A histidine on one helix marked the binding site on divalent-cation tolerance protein CutA, from a Spirochaetaceae bacterium. In the starting model, a 115-residue nanobody lay across this helix, a neighbouring helix and an adjoining loop. All structures and outcomes described here were computed, so experiments might show different effects on binding.

Target sequence: MTSQPAVAITTSDPQRAPELARSIVGAGLAACVQLIPQIRSFYIWEGAVQDDAETLLLIKTDMALRDRLIGHITTVHSYDVPELVFLNIDDGLPAYLDWITTVLDIAEA

Starting nanobody sequence: QVQLVESGGGLVQAGGSLRLSCAASGFTEDILAMAWYRQAPGKEREWVAAILGKDGSTKYADSVKGRFTISRDNAKNTVYLQMNSLKPEDTAVYYCYVVTDSGYWGQGTQVTVSA

Predicted structure:
Amino acid sequence: MTSQPAVAITTSDPQRAPELARSIVGAGLAACVQLIPQIRSFYIWEGAVQDDAETLLLIKTDMALRDRLIGHITTVHSYDVPELVFLNIDDGLPAYLDWITTVLDIAEA
Amino acid sequence: QVQLVESGGGLVQAGGSLRLSCAASGFTEDILAMAWYRQAPGKEREWVAAILGKDGSTKYADSVKGRFTISRDNAKNTVYLQMNSLKPEDTAVYYCYVVTDSGYWGQGTQVTVSA
Repeated sequence: MTSQPAVAITTSDPQRAPELARSIVGAGLAACVQLIPQIRSFYIWEGAVQDDAETLLLIKTDMALRDRLIGHITTVHSYDVPELVFLNIDDGLPAYLDWITTVLDIAEA
Repeated sequence: QVQLVESGGGLVQAGGSLRLSCAASGFTEDILAMAWYRQAPGKEREWVAAILGKDGSTKYADSVKGRFTISRDNAKNTVYLQMNSLKPEDTAVYYCYVVTDSGYWGQGTQVTVSA
């Protein structure tokens, strides 16, 4: 089993973002969740451009937890199809990447 | 101490119905959502349905929409999954999942749907 640190990105309405973040960390699905408040999301929905105020969540996790994290967010998120994408971490401070692996109890190769 | 007790699984013929229950106790934090997952032999665990704690809204996987209904008895802290028009493809171990400031899994209940 090989660790693959990653950043998951999702959004939430501002009122629910702190409880979502706490639940993700508490469930052992992220080493850290950072909130970026007061973002504006522009996208097309049902033929019209939307402009939504949201909070962005940066989730420091590992790809070994991908399916569990997707399931957790699908369960709690108010949207039927929430924004959720994963970015691999190609490089970083070795001690920090090791910390992510250790906190999440990911077995190293 | 948190406990999740699942029940209601069993053997049923295709077209039949089952009702699963998951009784939740020992939680000190608000329940944000409750959900059912299932895992068929040799497959990954998949999300089936969820009910939100705040407003009671429900969500379903496409494969079960119109056949399954998730509901909640707040007085008993119990979530139900009513499964109608069951198909052999619904055969799986069904797991309860409860989200608070953490996530908690039940131990699973077997559902077997014979042709």

Residues are numbered sequentially along each chain, without an antibody numbering scheme. The histidine, target His72, shared its helix with Gly71, Thr74, Thr75 and Val76, which led into a loop running from His77 to Asp80. The other helix presented Arg16, Glu19, Arg22, Ser23, Gly26 and Ala27. Each candidate was made from, and compared with, the best design so far, called the parent. All substitutions were in the binder.

## Candidate 1: Leu32Met and Ser102Tyr

Leu32, in CDR1, rested against target Glu19 and Val76, while Ser102, in CDR3, touched target Gly26 and hydrogen-bonded to its backbone. Together, Leu32Met and Ser102Tyr were predicted to reduce affinity relative to the parent. Methionine kept the leucine's contacts, and binder Asp101 gained a salt bridge to target Arg22, but tyrosine met Gly26 without the hydrogen bond. The ring may have been too bulky there, although neither substitution was tested alone.

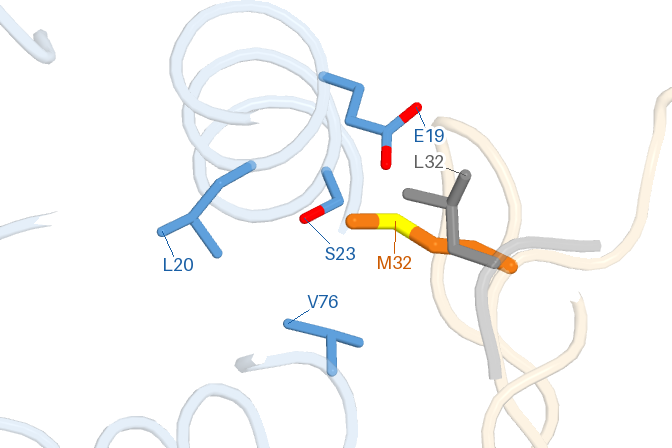
Leu32Met near target Glu19, Leu20, Ser23 and Val76, with the old side chain in gray, the new one in orange and target residues in blue. Each close-up shows one of several predicted models, with close polar atoms joined by dashes; the text goes by what most predictions agree on, which may be fewer bonds.

## Candidate 2: Ser57Arg

Ser57, in CDR2, had no lasting contact with the target. With Ser57Arg, modelled affinity was roughly maintained. The arginine reached the target loop, forming a hydrogen bond to the Ser78 backbone and a salt bridge with Asp80. Exposed polar contacts may barely repay the cost of displacing water and ordering a long side chain. The parent was retained.

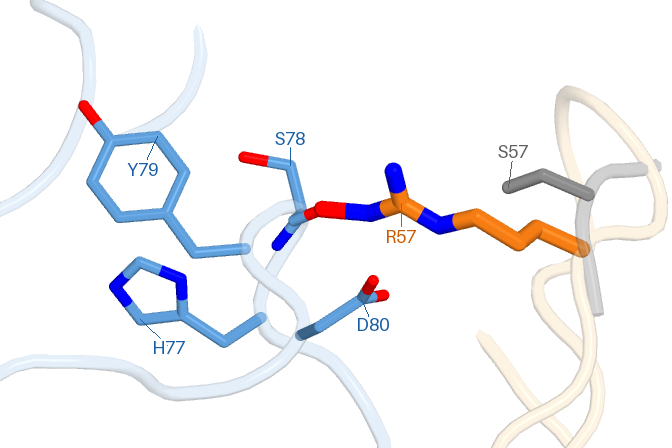
Ser57Arg beside the target loop from His77 to Asp80.

## Candidate 3: Tyr97His and Gly103Met

In CDR3, Tyr97 lay against target His72 and hydrogen-bonded to it, while Gly103 only grazed target Ala27. The predicted outcome of Tyr97His with Gly103Met was a large loss of affinity. No binding mode could be modelled reliably. A shorter ring at 97, added bulk at 103, or both could have been responsible.

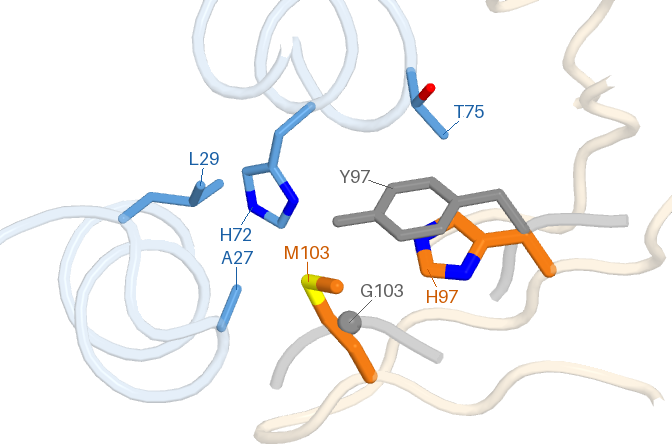
Tyr97His and Gly103Met near target Ala27, Leu29, His72 and Thr75.

## Candidate 4: Lys54Tyr

Lys54, in CDR2, placed its positive charge near that of target Arg16. As for Lys54Tyr, predicted binding stayed about where it was. The tyrosine removed the like-charge pairing and lay against Arg16, so that repulsion had probably cost little. The substitution was not carried forward.

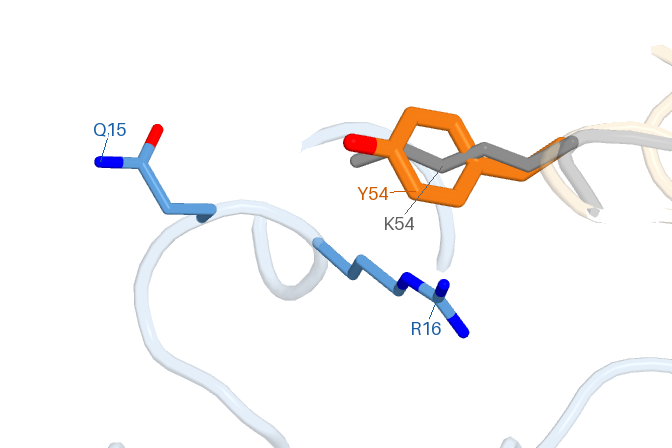
Lys54Tyr near target Gln15 and Arg16.

## Candidate 5: Tyr97Met and Ser102Leu

Tyr97Met and Ser102Leu replaced the hydrogen-bonding partners of target His72 and Gly26, respectively. The pair was predicted to reduce affinity sharply. The model gave no dependable placement of the nanobody. Both hydroxyl groups and the aromatic ring had gone at once, so their contributions could not be separated.

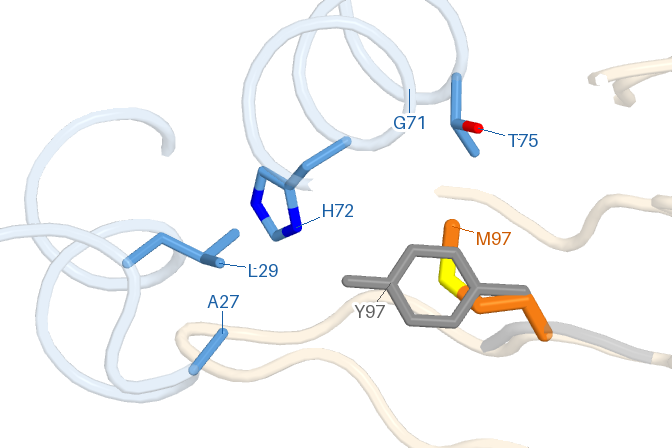
Tyr97Met, laid onto the parent's pose, near target Ala27, Leu29, Gly71, His72 and Thr75.

## Candidate 6: Ala35Pro

Ala35, assigned to CDR1, set its methyl group against target Thr75. After Ala35Pro, computed affinity worsened greatly, and the binding orientation became uncertain. Proline lacks a backbone amide hydrogen and may have distorted the strand that supported this part of the binding face.

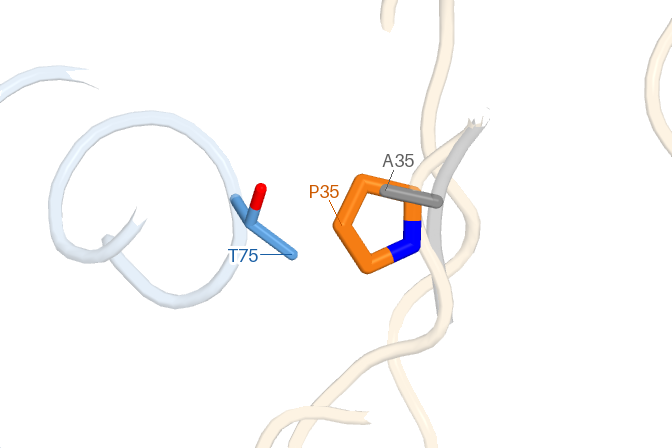
Ala35Pro, laid onto the parent's pose, beside target Thr75.

## Candidate 7: Leu32Pro

Leu32Pro altered the CDR1 residue that spanned target Glu19 and Val76. A large loss of affinity was predicted, with no trustworthy model of the complex. Proline probably could not reach across the two helices as leucine and methionine had, and it may also have bent the loop.

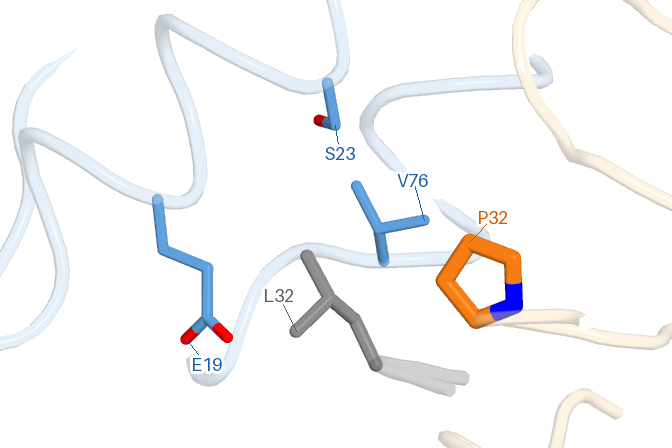
Leu32Pro near target Glu19, Ser23 and Val76.

## Candidate 8: Leu32Arg and Asp101Asn

Leu32Arg changed the same contact with target Glu19 and Val76, while Asp101Asn changed the CDR3 residue lying against target Arg22. For this pair, predicted binding became much worse, and no convincing pose emerged. Although arginine might have paired with Glu19, it would have brought charge to the nonpolar Val76, and asparagine removed a charge complementary to Arg22. Either could have contributed.

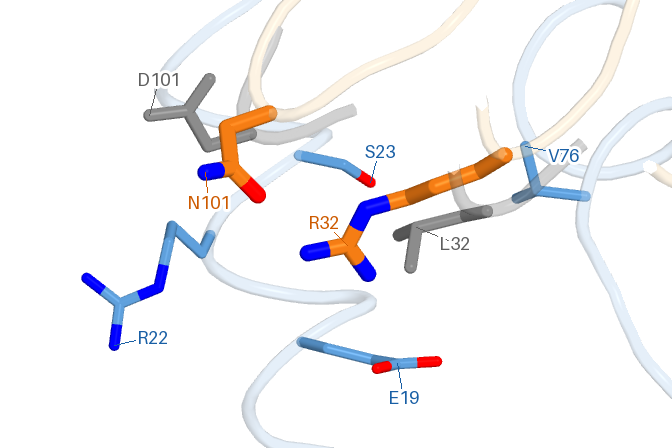
Asp101Asn and Leu32Arg near target Glu19, Arg22, Ser23 and Val76.

## Candidate 9: Tyr97Phe and Gly103Pro

Tyr97Phe removed the hydroxyl from the ring against target His72, and Gly103Pro replaced the glycine that skimmed target Ala27. Compared with the parent, this candidate was expected to have far lower affinity. Its position on the target was unresolved. Because proline could itself have reshaped CDR3, the result did not establish the value of the hydroxyl.

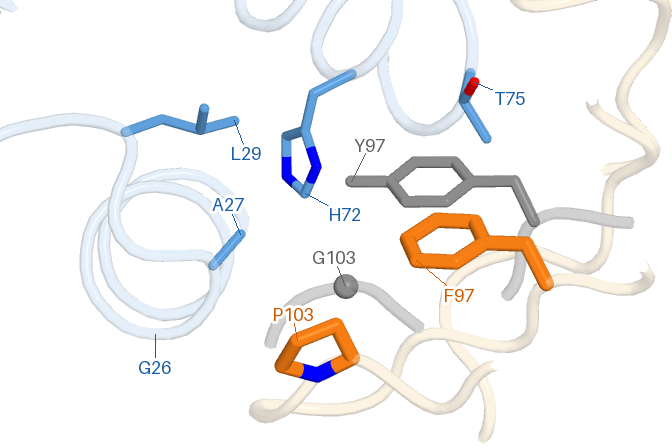
Tyr97Phe and Gly103Pro near target Gly26, Ala27, Leu29, His72 and Thr75.

## Candidate 10: Tyr97Gly

Tyr97Gly, made alone, deleted the side chain that engaged target His72. Modelled affinity worsened severely, and the complex could not be placed with confidence. This isolated position 97, suggesting that the tyrosine anchored the interface through its ring, its hydrogen bond or both.

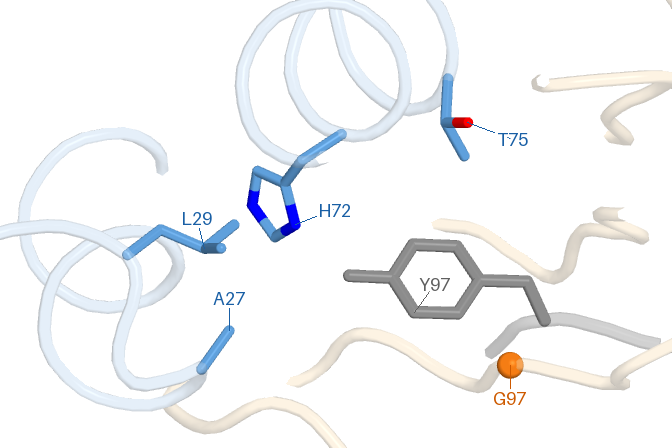
Tyr97Gly near target Ala27, Leu29, His72 and Thr75.

## Candidate 11: Gly103Leu

Gly103 made only a glancing contact with target Ala27. The predicted result of Gly103Leu was a large loss of affinity, without a reliable bound structure. That faint contact did not explain the effect. Since methionine and proline here had also accompanied large losses, the position may have lacked room for a side chain or required glycine's backbone freedom.

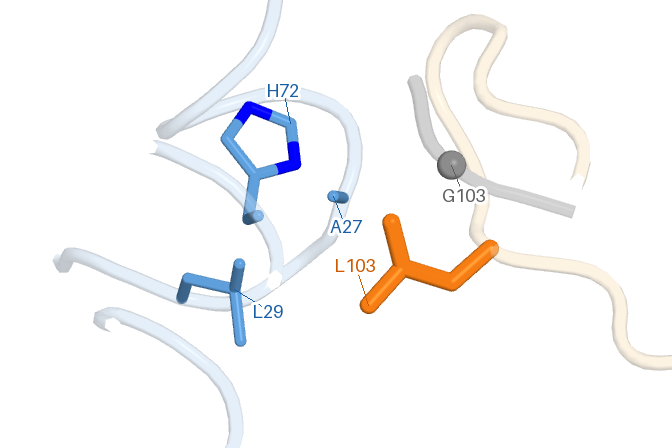
Gly103Leu near target Ala27, Leu29 and His72.

## Candidate 12: Ala33Asn

Ala33, in CDR1, sat against target Thr75 and Val76. In the case of Ala33Asn, predicted binding became far weaker, and the model settled on no credible arrangement. The larger, polar amide probably did not fit where the nanobody approached the helix so closely.

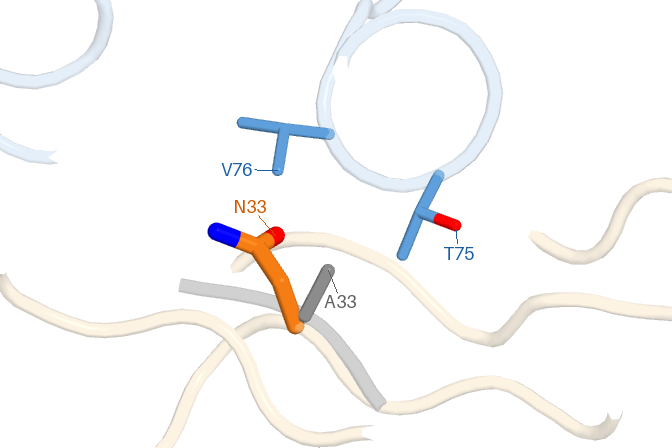
Ala33Asn, laid onto the parent's pose, beside target Thr75 and Val76.

## Candidate 13: Asp101Arg

Asp101 lay against target Arg22. Asp101Arg was predicted to reduce affinity greatly. The new arginine still touched Arg22, but neighbouring binder Ser102 no longer sat snugly on target Gly26. Pairing two positive charges had probably shifted this stretch of CDR3.

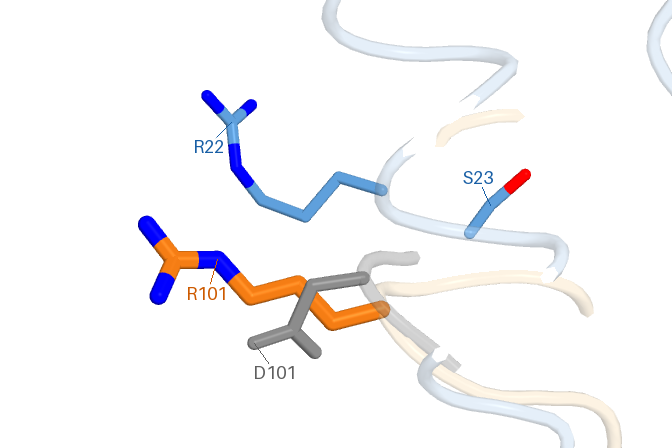
Asp101Arg near target Arg22 and Ser23.

## Candidate 14: Ser102Asp

Ser102 contacted target Gly26 and hydrogen-bonded to its backbone. Under Ser102Asp, computed affinity fell steeply. Aspartate kept the contact but lost the bond. Its carboxylate was probably ill suited to the carbonyl oxygens near the end of the helix, and, like tyrosine and leucine, it demanded more room than serine.

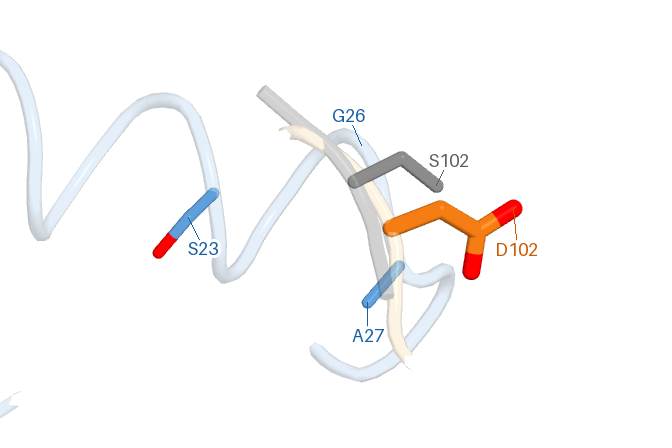
Ser102Asp near target Ser23, Gly26 and Ala27.

## Candidate 15: Lys59Tyr

Lys59, in CDR2, donated hydrogen bonds to the backbones of target Thr74 and His77. For Lys59Tyr, the prediction was a large loss of affinity, with no well-defined pose. A flexible, positively charged side chain suits the cluster of carbonyls where a helix ends, and a rigid phenol presumably could not serve them in the same way.

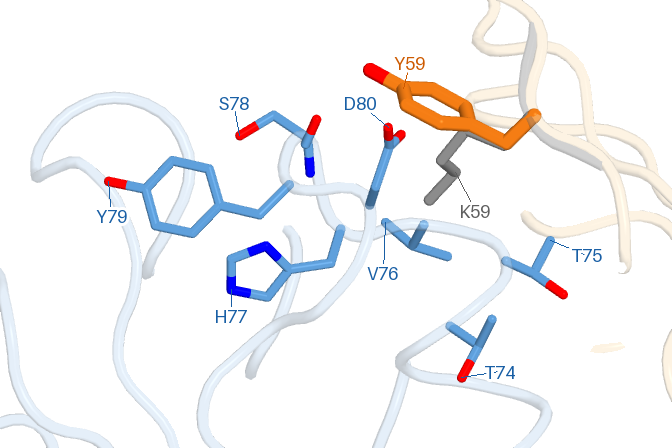
Lys59Tyr, laid onto the parent's pose, beside target residues Thr74 to Asp80.

## Candidate 16: Ala33Gly

Ala33Gly removed the methyl group that pressed on target Thr75 and Val76. Here, predicted binding got better, and the candidate became the new parent. Glycine only brushed those two residues. Binder Lys59 gained a hydrogen bond to the backbone of target Tyr79, while framework Tyr37 lost its bond to the backbone of target Gly71. Taken with the asparagine result, this suggested that even alanine had crowded the helix, and that its removal let the nanobody settle differently.

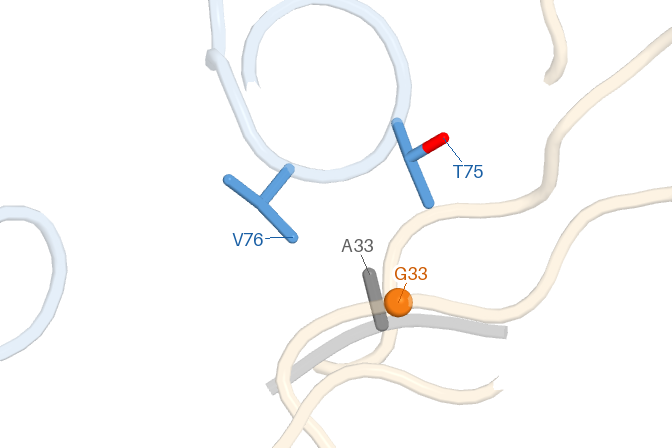
Ala33Gly beside target Thr75 and Val76.

## Candidate 17: Ser57Arg and Ser102Gly

In the Gly33 parent, Ser57 had no persistent target contact, and Ser102 touched and hydrogen-bonded to target Gly26. Ser57Arg with Ser102Gly was predicted to enhance affinity, and both were carried forward. Arg57 again bonded to the target's Ser78 backbone and paired with Asp80. Gly102 gave up the hydrogen bond and lightly touched target Ser23, Gly26, Ala27 and His72, while binder Leu52 lost contact with target Val76. A smaller residue at 102 may have eased the fit of CDR3. However, Ser57Arg had been tested alone only in the earlier parent, and Ser102Gly never, so the gain could be assigned only to the pair.

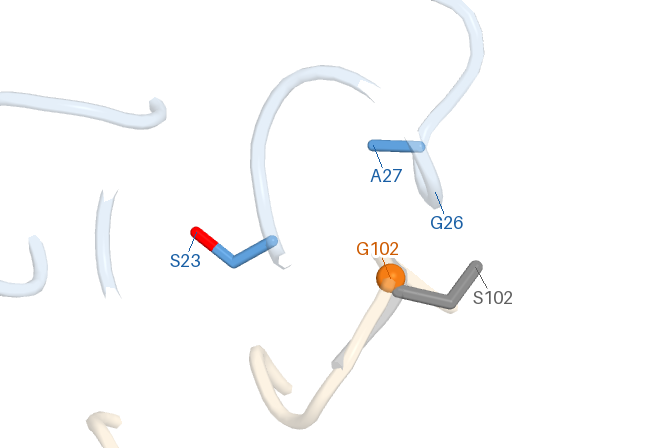
Ser102Gly near target Ser23, Gly26 and Ala27.

## The final design and the target's preferences

The best design overall carried Ala33Gly, Ser57Arg and Ser102Gly. Its interface was modelled with confidence, and its predicted binding was far better than that of the starting nanobody.

Final sequence: QVQLVESGGGLVQAGGSLRLSCAASGFTEDILGMAWYRQAPGKEREWVAAILGKDGRTKYADSVKGRFTISRDNAKNTVYLQMNSLKPEDTAVYYCYVVTDGGYWGQGTQVTVSA

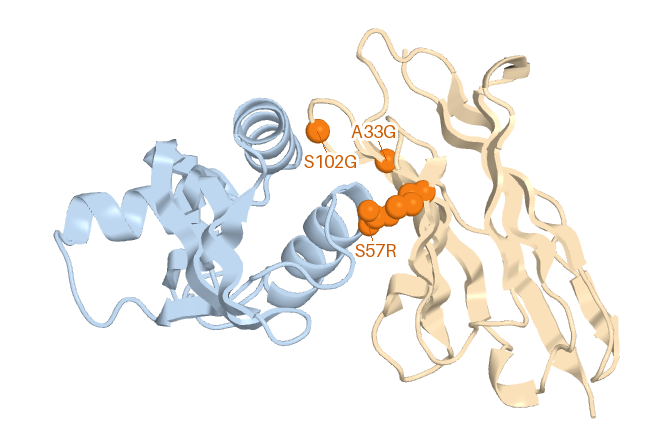
The final complex, with the target in pale blue, the binder in pale orange and the side chains that differ from the start as orange spheres.

The predictions favored a binder that gripped the His72 helix with tyrosine at 97 and a nonpolar leucine at 32 against target Val76. Binder Ala35, Ala50, Val99, Tyr37 and Trp47 completed that surface, with Trp47 hydrogen-bonding to target Thr75, although only Ala35 among these was varied. Lysine was favored at 59 for the target's backbone carbonyls, and aspartate at 101 opposite target Arg22. Arginine at 57 complemented target Asp80 but brought no predicted gain alone, and position 54 accepted either lysine or tyrosine.

Where the binder approached the helices closely, the predictions favored minimal side chains: glycine at 33 and 103 and, in combination with Arg57, at 102. They disfavored added bulk at those positions, negative charge at 102, positive charge at 101, proline at 32 or 35, and removal of Tyr97 or Lys59.